# Tuning a minibinder against an Amycolatopsis deazaflavin-dependent oxidoreductase

The target, from the nitroreductase family: MEFKTINPQVIAQFRSGHEIEGVPGVTRENHILLTTLGRKSGRRQTIPLRVFHTHGDRLVVVAGNGGRAPNPGWYLNLLAEPRVTIEDAAETYDAVATEITGGERDELWQLFKEQNPGMTEYLAGAAGRVIPVIALTRSRAAK

The 78-residue starting binder: SMLELMKEWEEIFKDEFPLLAKKIKKIRDAYEKALKEGDKKKQKKLAKKFVRVMSSFLAPNGSFPTKDEDDEEEEENQ

This is the structural model for those sequences.
């Protein structure tokens, strides 16, 4: 399996309703599919993301981009258009993306490190980039 | 099998994330030894360690960062 085909394969398996096979650490319980509007292309773009649940209707995701120096495209997309679509194991719904900053961001970052020992090892290439922490808040669709 | 899965992901990461591939190789080498020795407790522990390594990589990234998934590839010519 080529590296570039991993995300498409995860998306297809996620949407089929089956558990994710062949990709250790990815489950329908710990991931969502996030769809953003491509800032340059204008096309909807879907990527699987590991999520961290907090209280209420808010999900939190992290824009680590494999420890690479630039921020990932999905983060840049949601800065330009914060209305996004979420597919989780149960349903598809609209959400609004907001960046968590300041002390709240730092507290969540410490919590993530505690919950995921060793994750900062994979961010060493970010070269001092402050990794964005994003809240995804469910929109009130028809109400 | 678990061994085949470890070999596959070691190869997948080899070029893009060589330090992660090296970590997986260490786990795979130990797993192969545990298989030869019939040590089922070590096999289970090492399989869990492999999954935990993958999960720790995914935690801050969410997914596998590829050029084909977003507008980042447009920087080359647009």
């Amino acid at each position: 399996m080529e590296f570039k085909t991993i995300n498409p394969q995860v998306i297809a398996q996620f949407r089929s309703g089956h558990e994710i096979e062949g990709v250790p650490g990815v489950t329908r319980e710990n991931h969502i599919l996030l769809t953003t509007l491509g800032r340059k292309s204008g096309r909807r773009q879907t990527i699987p993301l590991r999520v961290f649940h907090t209280h209420g209707d808010r999900l939190v995701v992290v824009a680590g981009n494999g420890g690479r120096a630039p921020n990932p495209g999905w983060y840049l997309n949601l800065l330009a258009e914060p209305r996004v679509t979420i597919e989780d194991a149960a349903e598809t719904y609209d959400a609004v993306a907001t960046e968590i900053t300041g002390g709240e961001r730092d507290e969540l970052w410490q919590l993530f490190k505690e919950q995921n020992p060793g994750m900062t090892e994979y961010l060493a290439g970010a070269a001092g980039r402050v990794i964005p922490v994003i809240a995804l808040t469910r929109s009130r669709a028809a109400k | 099998s678990m061994l085949e899965l470890m070999k596959e992901w070691e190869e997948i990461f080899k070029d893009e994330f060589p330090l992660l591939a090296k970590k997986i190789k260490k786990i795979r080498d130990a797993y192969e030894k545990a298989l030869k020795e019939g040590d089922k407790k070590k096999q289970k522990k090492l399989a869990k360690k492999f999954v935990r390594v993958m999960s720790s990589f995914l935690a801050p990234n969410g997914s596998f960062p590829t050029k084909d998934e977003d507008d980042e590839e447009e920087e080359e010519n647009q």

The site includes a nonpolar patch (target F3, I6, V23, P24), a central stretch around target R50 and G64 to R68, a helix bearing target M119 and Y122, and a basic loop at target R39 and K40. The binder has three helices and an acidic tail.

All structures and outcomes here come from computer prediction, with nothing measured at the bench. Each candidate is built on and compared with the template, the best design so far, and swaps always name binder residues.

## The rim and the helix faces

The first candidate is E16D+D70E. Binder E16 lies against target F3 and forms a salt bridge with target R68, while D70 grazes target Q45. Computed binding is about the same, and the template stays. D16 loses the bridge and E70 makes only glancing contacts, suggesting that the bridge is dispensable.

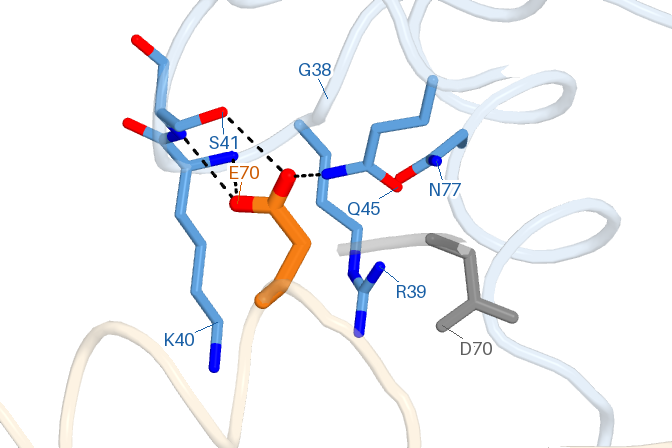
D70E near target S41, Q45 and N77, with the old side chain in gray (overlaid on the new pose), the new in orange and target residues in blue. Each close-up shows one of several predicted models, with close polar atoms joined by dashes; the text counts only contacts that most of the models share.

L5D+L20T+V53L+L58A replaces leucines resting on target G22 and P24 (L5), Y122 (L20) and G25 (L58), plus a valine brushing Y122. Computed binding goes down. D5 and L53 hold no contact, and T20 and A58 hardly reach the target, so lost nonpolar packing is a likely cause.

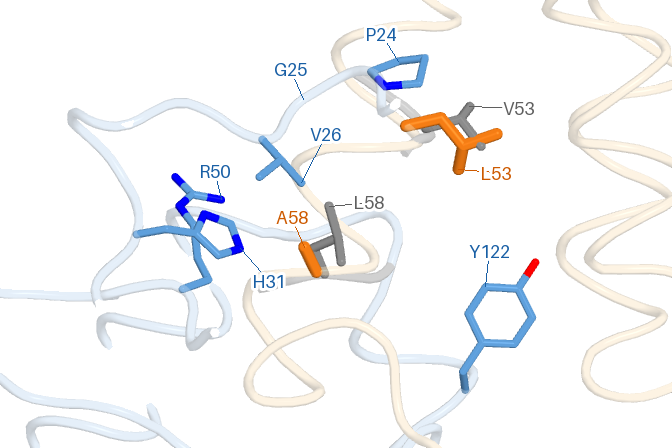
L58A and V53L with target G25, H31, R50 and Y122.

In M54E+S56D+L58G+D68E, binder M54 and L58 start against target P24 and G25, S56 touches target Y122 and hydrogen-bonds to the P117 backbone, and D68 is free. This is expected to be a much weaker binder. No reliable pose emerges, though a charge against proline and a helix-loosening glycine are plausible liabilities.

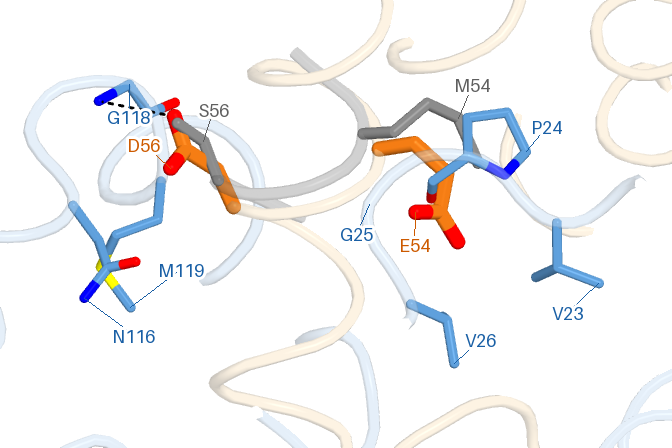
S56D and M54E with target P24, G25, G118 and M119.

F17H+F64H changes two rings, the first lying on target F3 and G66, the second on target F3, I6 and V23. Computed binding drops. The pose shifts, and although H17 hydrogen-bonds to target G66 and R68, H64 loses contact. Histidine is probably too polar for that patch.

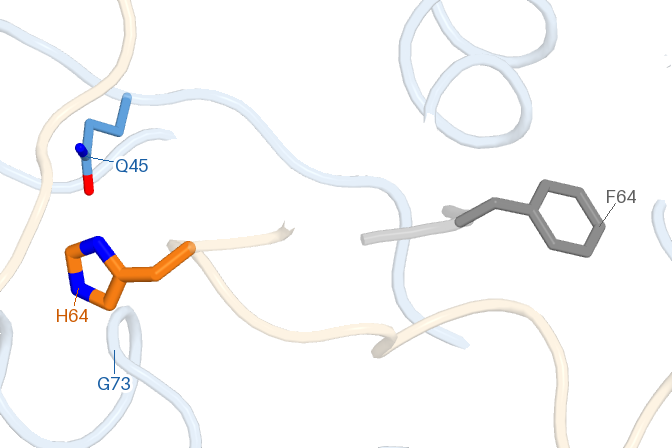
F64H with target Q45 and G73, the old binder overlaid on the new pose.

R52K+S56D changes an arginine with no lasting contact and the serine beside target P117 and Y122. Computed binding goes up, making this the template. D56 sits against target G118 and Y122 while K52 stays free, so aspartate is the likelier contributor, and probably not what hurt the earlier candidate carrying it.

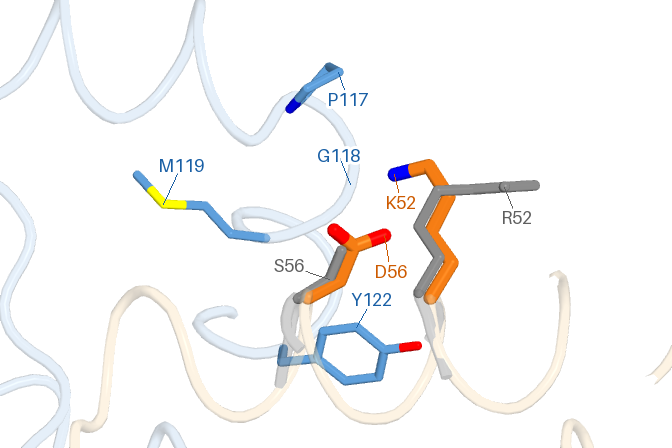
S56D and R52K with target P117, G118, M119 and Y122.

## The end of helix 3 and the loop beyond

In P60H+S63T+E72A+Q78R, the main existing contact is the proline's, against target M119 and L123. Binder S63 skims target P48, E72 skims target K40, and Q78 is free. The result is expected to be a weaker binder. H60 adds target F112 and Y122, and T63 and A72 gain hydrogen bonds, but binder A59 and N61 lose contacts, perhaps displaced by the larger ring.

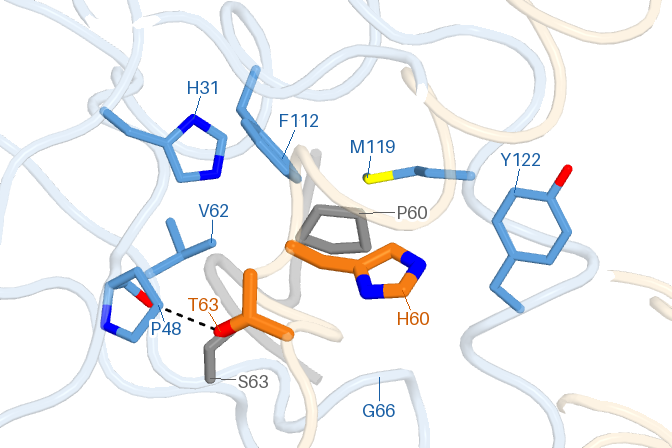
P60H and S63T with target P48, F112, M119 and Y122.

F17N+S55G+F64E+E73V replaces both phenylalanines on target F3, a serine whose backbone bonds to target R50, and an unengaged glutamate. Computed binding falls sharply. In a shifted pose, N17 is detached and E64 pairs with target R68, leaving I6, V23 and V26. A salt bridge seems a poor trade for that packing.

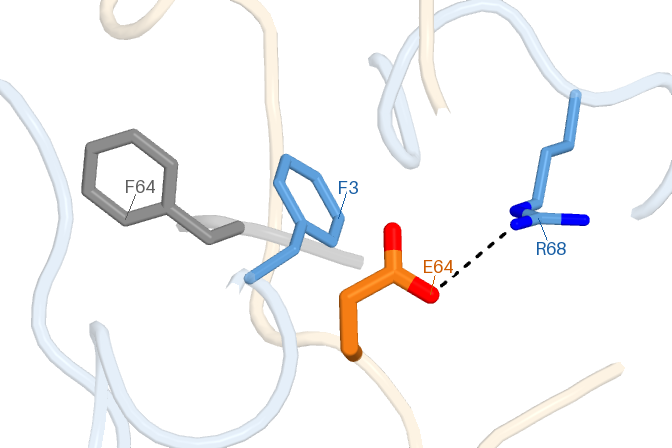
F64E with target F3 and R68, the old binder overlaid on the new pose.

Next is V53L+P60F+K67S+E76K. Besides the proline on target M119 and L123, it changes light contacts with target Y122 (V53) and R68 (K67), and the free E76. Computed binding goes down. F60 reaches as far as target W109 and I131, yet binder D56 and A59 lose packing. As with histidine, bulk here may unseat the neighbours.

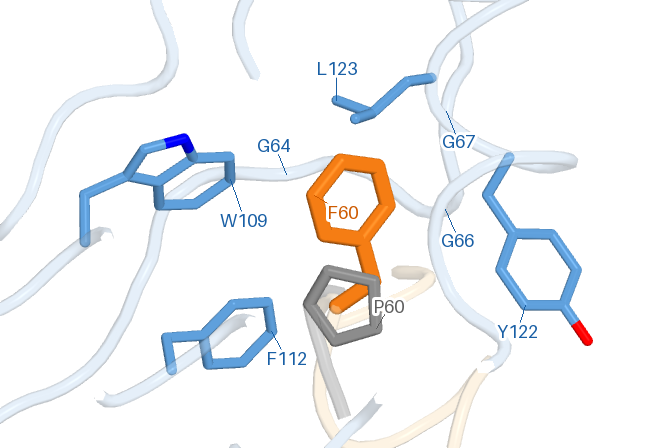
P60F with target W109, F112, Y122 and L123.

I12V+E16Y+P65K+E69V alters residues touching target M1 and F3 (I12), F3 and R68 (E16), and N65, G66 and R68 (P65), while E69 has no partner. A weaker binder is expected. V12 and Y16 retain only target F3, and K65 only its backbone bond to R68, so thinner packing may be responsible.

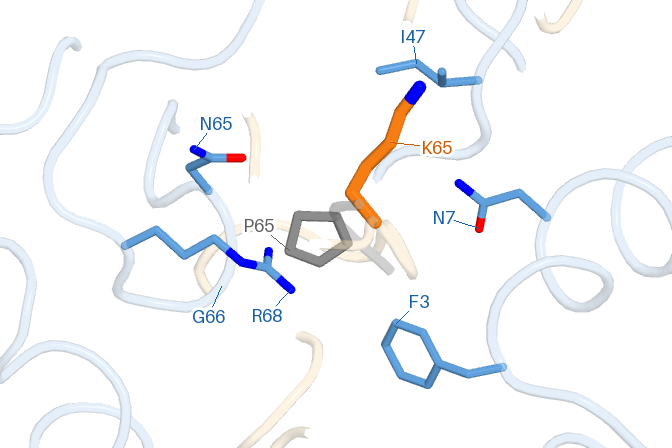
P65K with target F3, N65, G66 and R68.

L5I+F64N+P65R+E74N involves the leucine on target G22 and P24, the phenylalanine in the nonpolar patch, the proline on target N65 and G66, and a free glutamate. Computed binding goes far down. There is no dependable pose to inspect, but the result fits the other polar replacements at binder position 64.

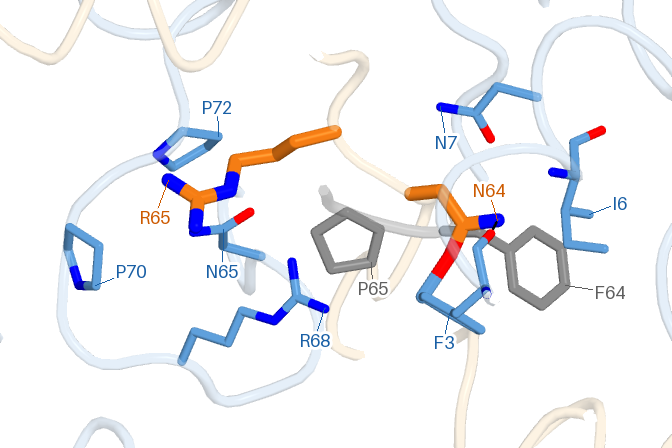
F64N and P65R with target F3, I6, N65 and R68.

## Around target Y122 and R50

In L19K+L20P+L58T+E73D, binder L20 starts on target Y122 and L58 on target G25, with L19 and E73 unengaged. This is expected to be a stronger binder and becomes the template. K19 lies along target E121 and Y122 and bonds to the E121 backbone, P20 keeps Y122, T58 hydrogen-bonds to target R50, and D73 stays free. The new polar contacts plausibly help, though neither is tested alone.

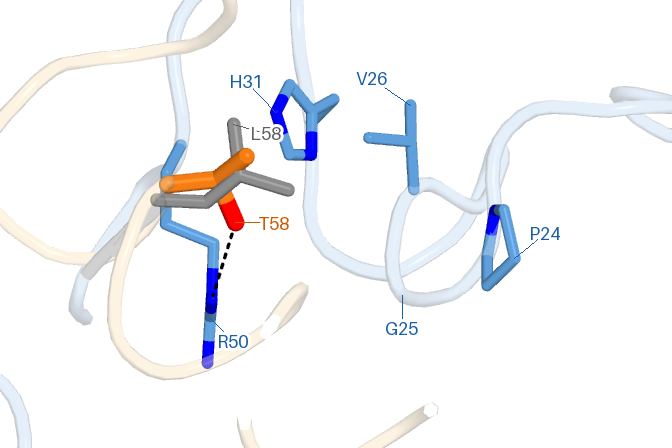
L58T with target G25, H31 and R50.

P20V+F57I+A59G+D71S changes contacts with target Y122 (P20), G66 and Y122 (F57), N116 and M119 (A59), and the G73 backbone (D71). Computed binding declines. V20 and I57 still meet Y122, but G59 and S71 lose their partners, and binder K19 lets go of target E121. Even alanine's methyl group may matter here.

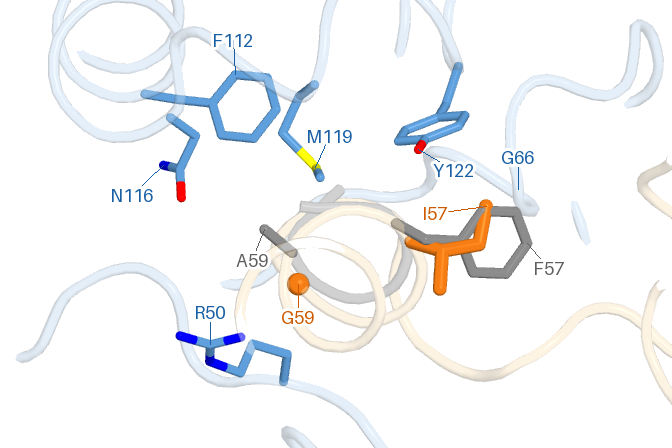
A59G and F57I with target G66, N116, M119 and Y122.

E37A+P60A replaces a glutamate outside the interface and the proline, which touches target M119 and L123 and makes a backbone bond with G64. Computed binding rises, and both swaps are kept. A60 fits against target M119, Y122 and L123, its backbone now bonding to G66. Alanine offers a backbone NH without the bulk of histidine or phenylalanine, which may suit this spot.

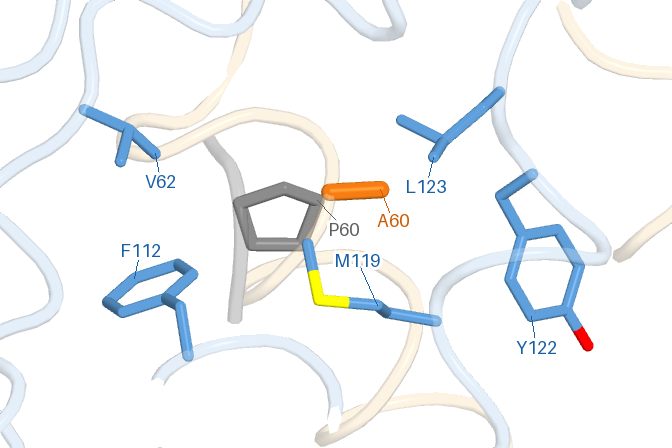
P60A with target F112, M119, Y122 and L123.

## The nonpolar patch

E4K+E8L+F13L+F64L changes the free E4 and residues on target M1 (E8), F3 (F13), and F3, I6, V23 and V26 (F64). The candidate is expected to be a stronger binder and takes over as template. L64 settles among target I6, V10, V23 and P48, L8 keeps M1, and K4 and L13 hold no contact. Unlike the earlier replacements at 64, leucine keeps the position nonpolar and may fit better, although the other swaps could share the credit.

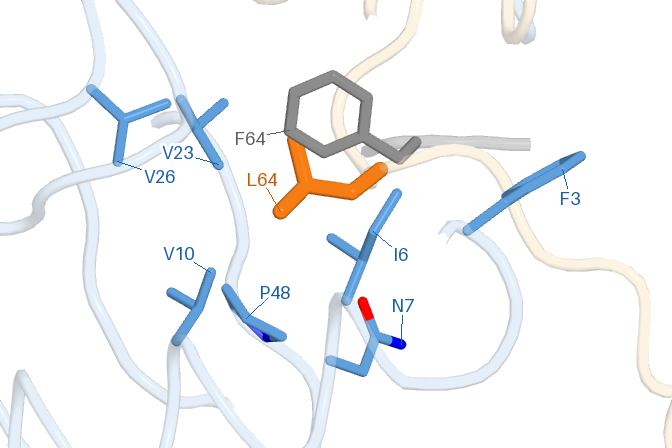
F64L with target I6, V10, V23 and P48.

L8G+P20N+L64V+P65D alters that leucine along with residues on target M1 (L8), Y122 (P20) and F3 (P65). Computed binding drops steeply. The pose moves, V64 retains just target I6 and V23, and G8 and D65 make only faint contact. A hydrogen bond from N20 to Y122 apparently cannot offset the lost packing.

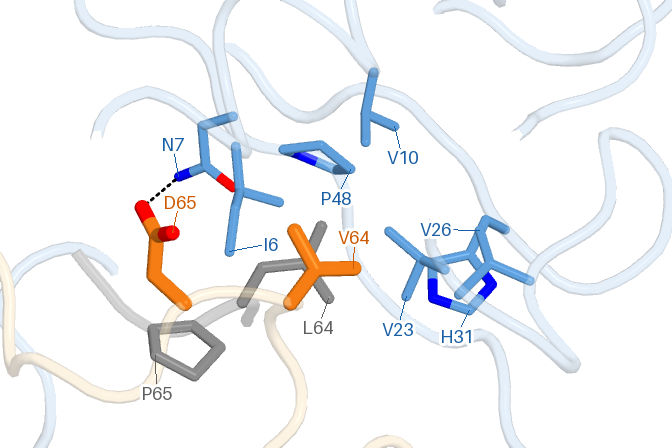
L64V and P65D with target I6, N7, V10 and V23.

## The acidic tail and the basic loop

Next comes T58V+D73E. Binder T58 touches target H31 and bonds to R50, and in the current template D73 hydrogen-bonds to target R39, K40, S41 and Q45. Computed binding goes down. V58 only rests on target V26 and E73 on K40. Both swaps look conservative, but valine lacks the hydroxyl and glutamate is probably too long for the loop.

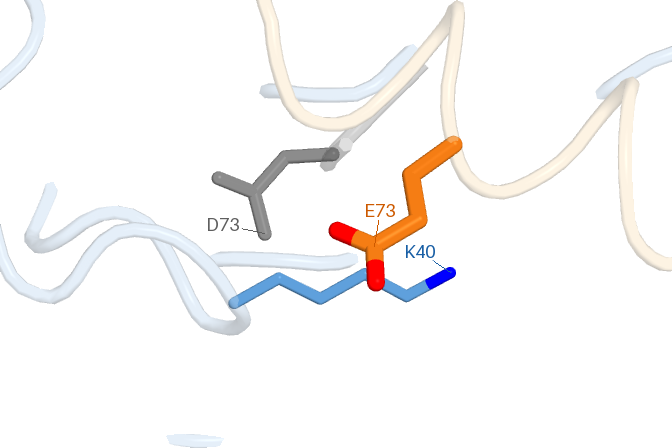
D73E with target K40, the old binder overlaid on the new pose.

E16M+D56S+D73E+E76S changes the same aspartate, along with E16 on target R68, D56 bonded to target N116 and G118, and E76 salt-bridged to target R39 and K40. It is expected to be a weaker binder. M16 keeps R68, but S56 loses its hydrogen bonds, E73 merely grazes the loop and S76 detaches. Any of these losses could contribute.

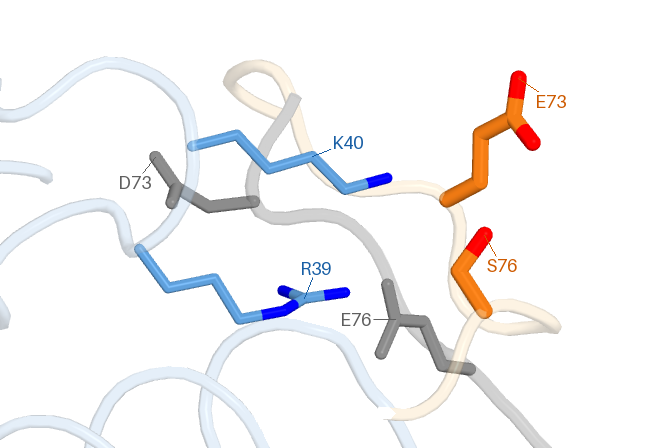
D73E and E76S with target R39 and K40, the old binder overlaid on the new pose.

F17E+L64V+E72I+D73F replaces the ring on target G66 and R68, the leucine in the patch, a glutamate bonded to target S41, and the loop-binding aspartate. Computed binding goes down a long way. E17 pairs with target R68 and V64 stays in the patch, but I72 disengages and F73 only leans on target K40 and S41. Losing the tail's hydrogen bonds is a likely part of the cost.

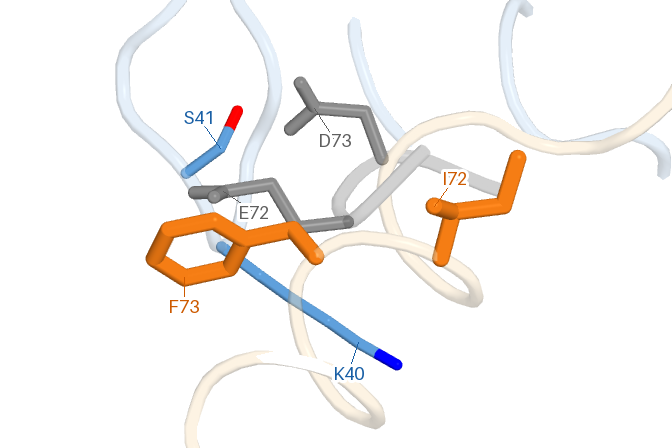
D73F and E72I with target K40 and S41, the old binder overlaid on the new pose.

## The whole interface

The best design is the template formed by E4K+E8L+F13L+F64L: SMLKLMKLWEEILKDEFPKPAKKIKKIRDAYEKALKAGDKKKQKKLAKKFVKVMSDFTAANGSLPTKDEDDEDEEENQ

It also carries R52K+S56D, L19K+L20P+L58T+E73D and E37A+P60A. Its interface is confidently predicted, and it is expected to be a far stronger binder than the start.

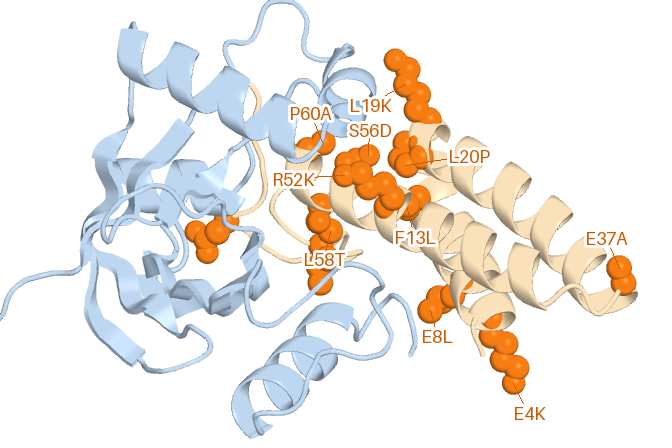
The final complex, with the target in pale blue, the binder in pale orange and side chains that differ from the start as orange spheres.

Since swaps always came in groups, preferences at single positions are inferences. The predictions favor nonpolar cover for the target's patch, with leucine at binder position 64 supported by binder L5 and W9. Against target M119 they favor alanines at binder positions 59 and 60, flanked by aspartate at 56, threonine at 58 for target R50, and lysine at 19 for target E121. At the basic loop they favor an acidic tail, particularly aspartate at 73 and glutamate at 76.

They disfavor polar residues or the shorter valine at binder position 64, large rings at 60, charged replacements for proline at 65, polar replacements for phenylalanine at 17, and longer or bulkier side chains at 73.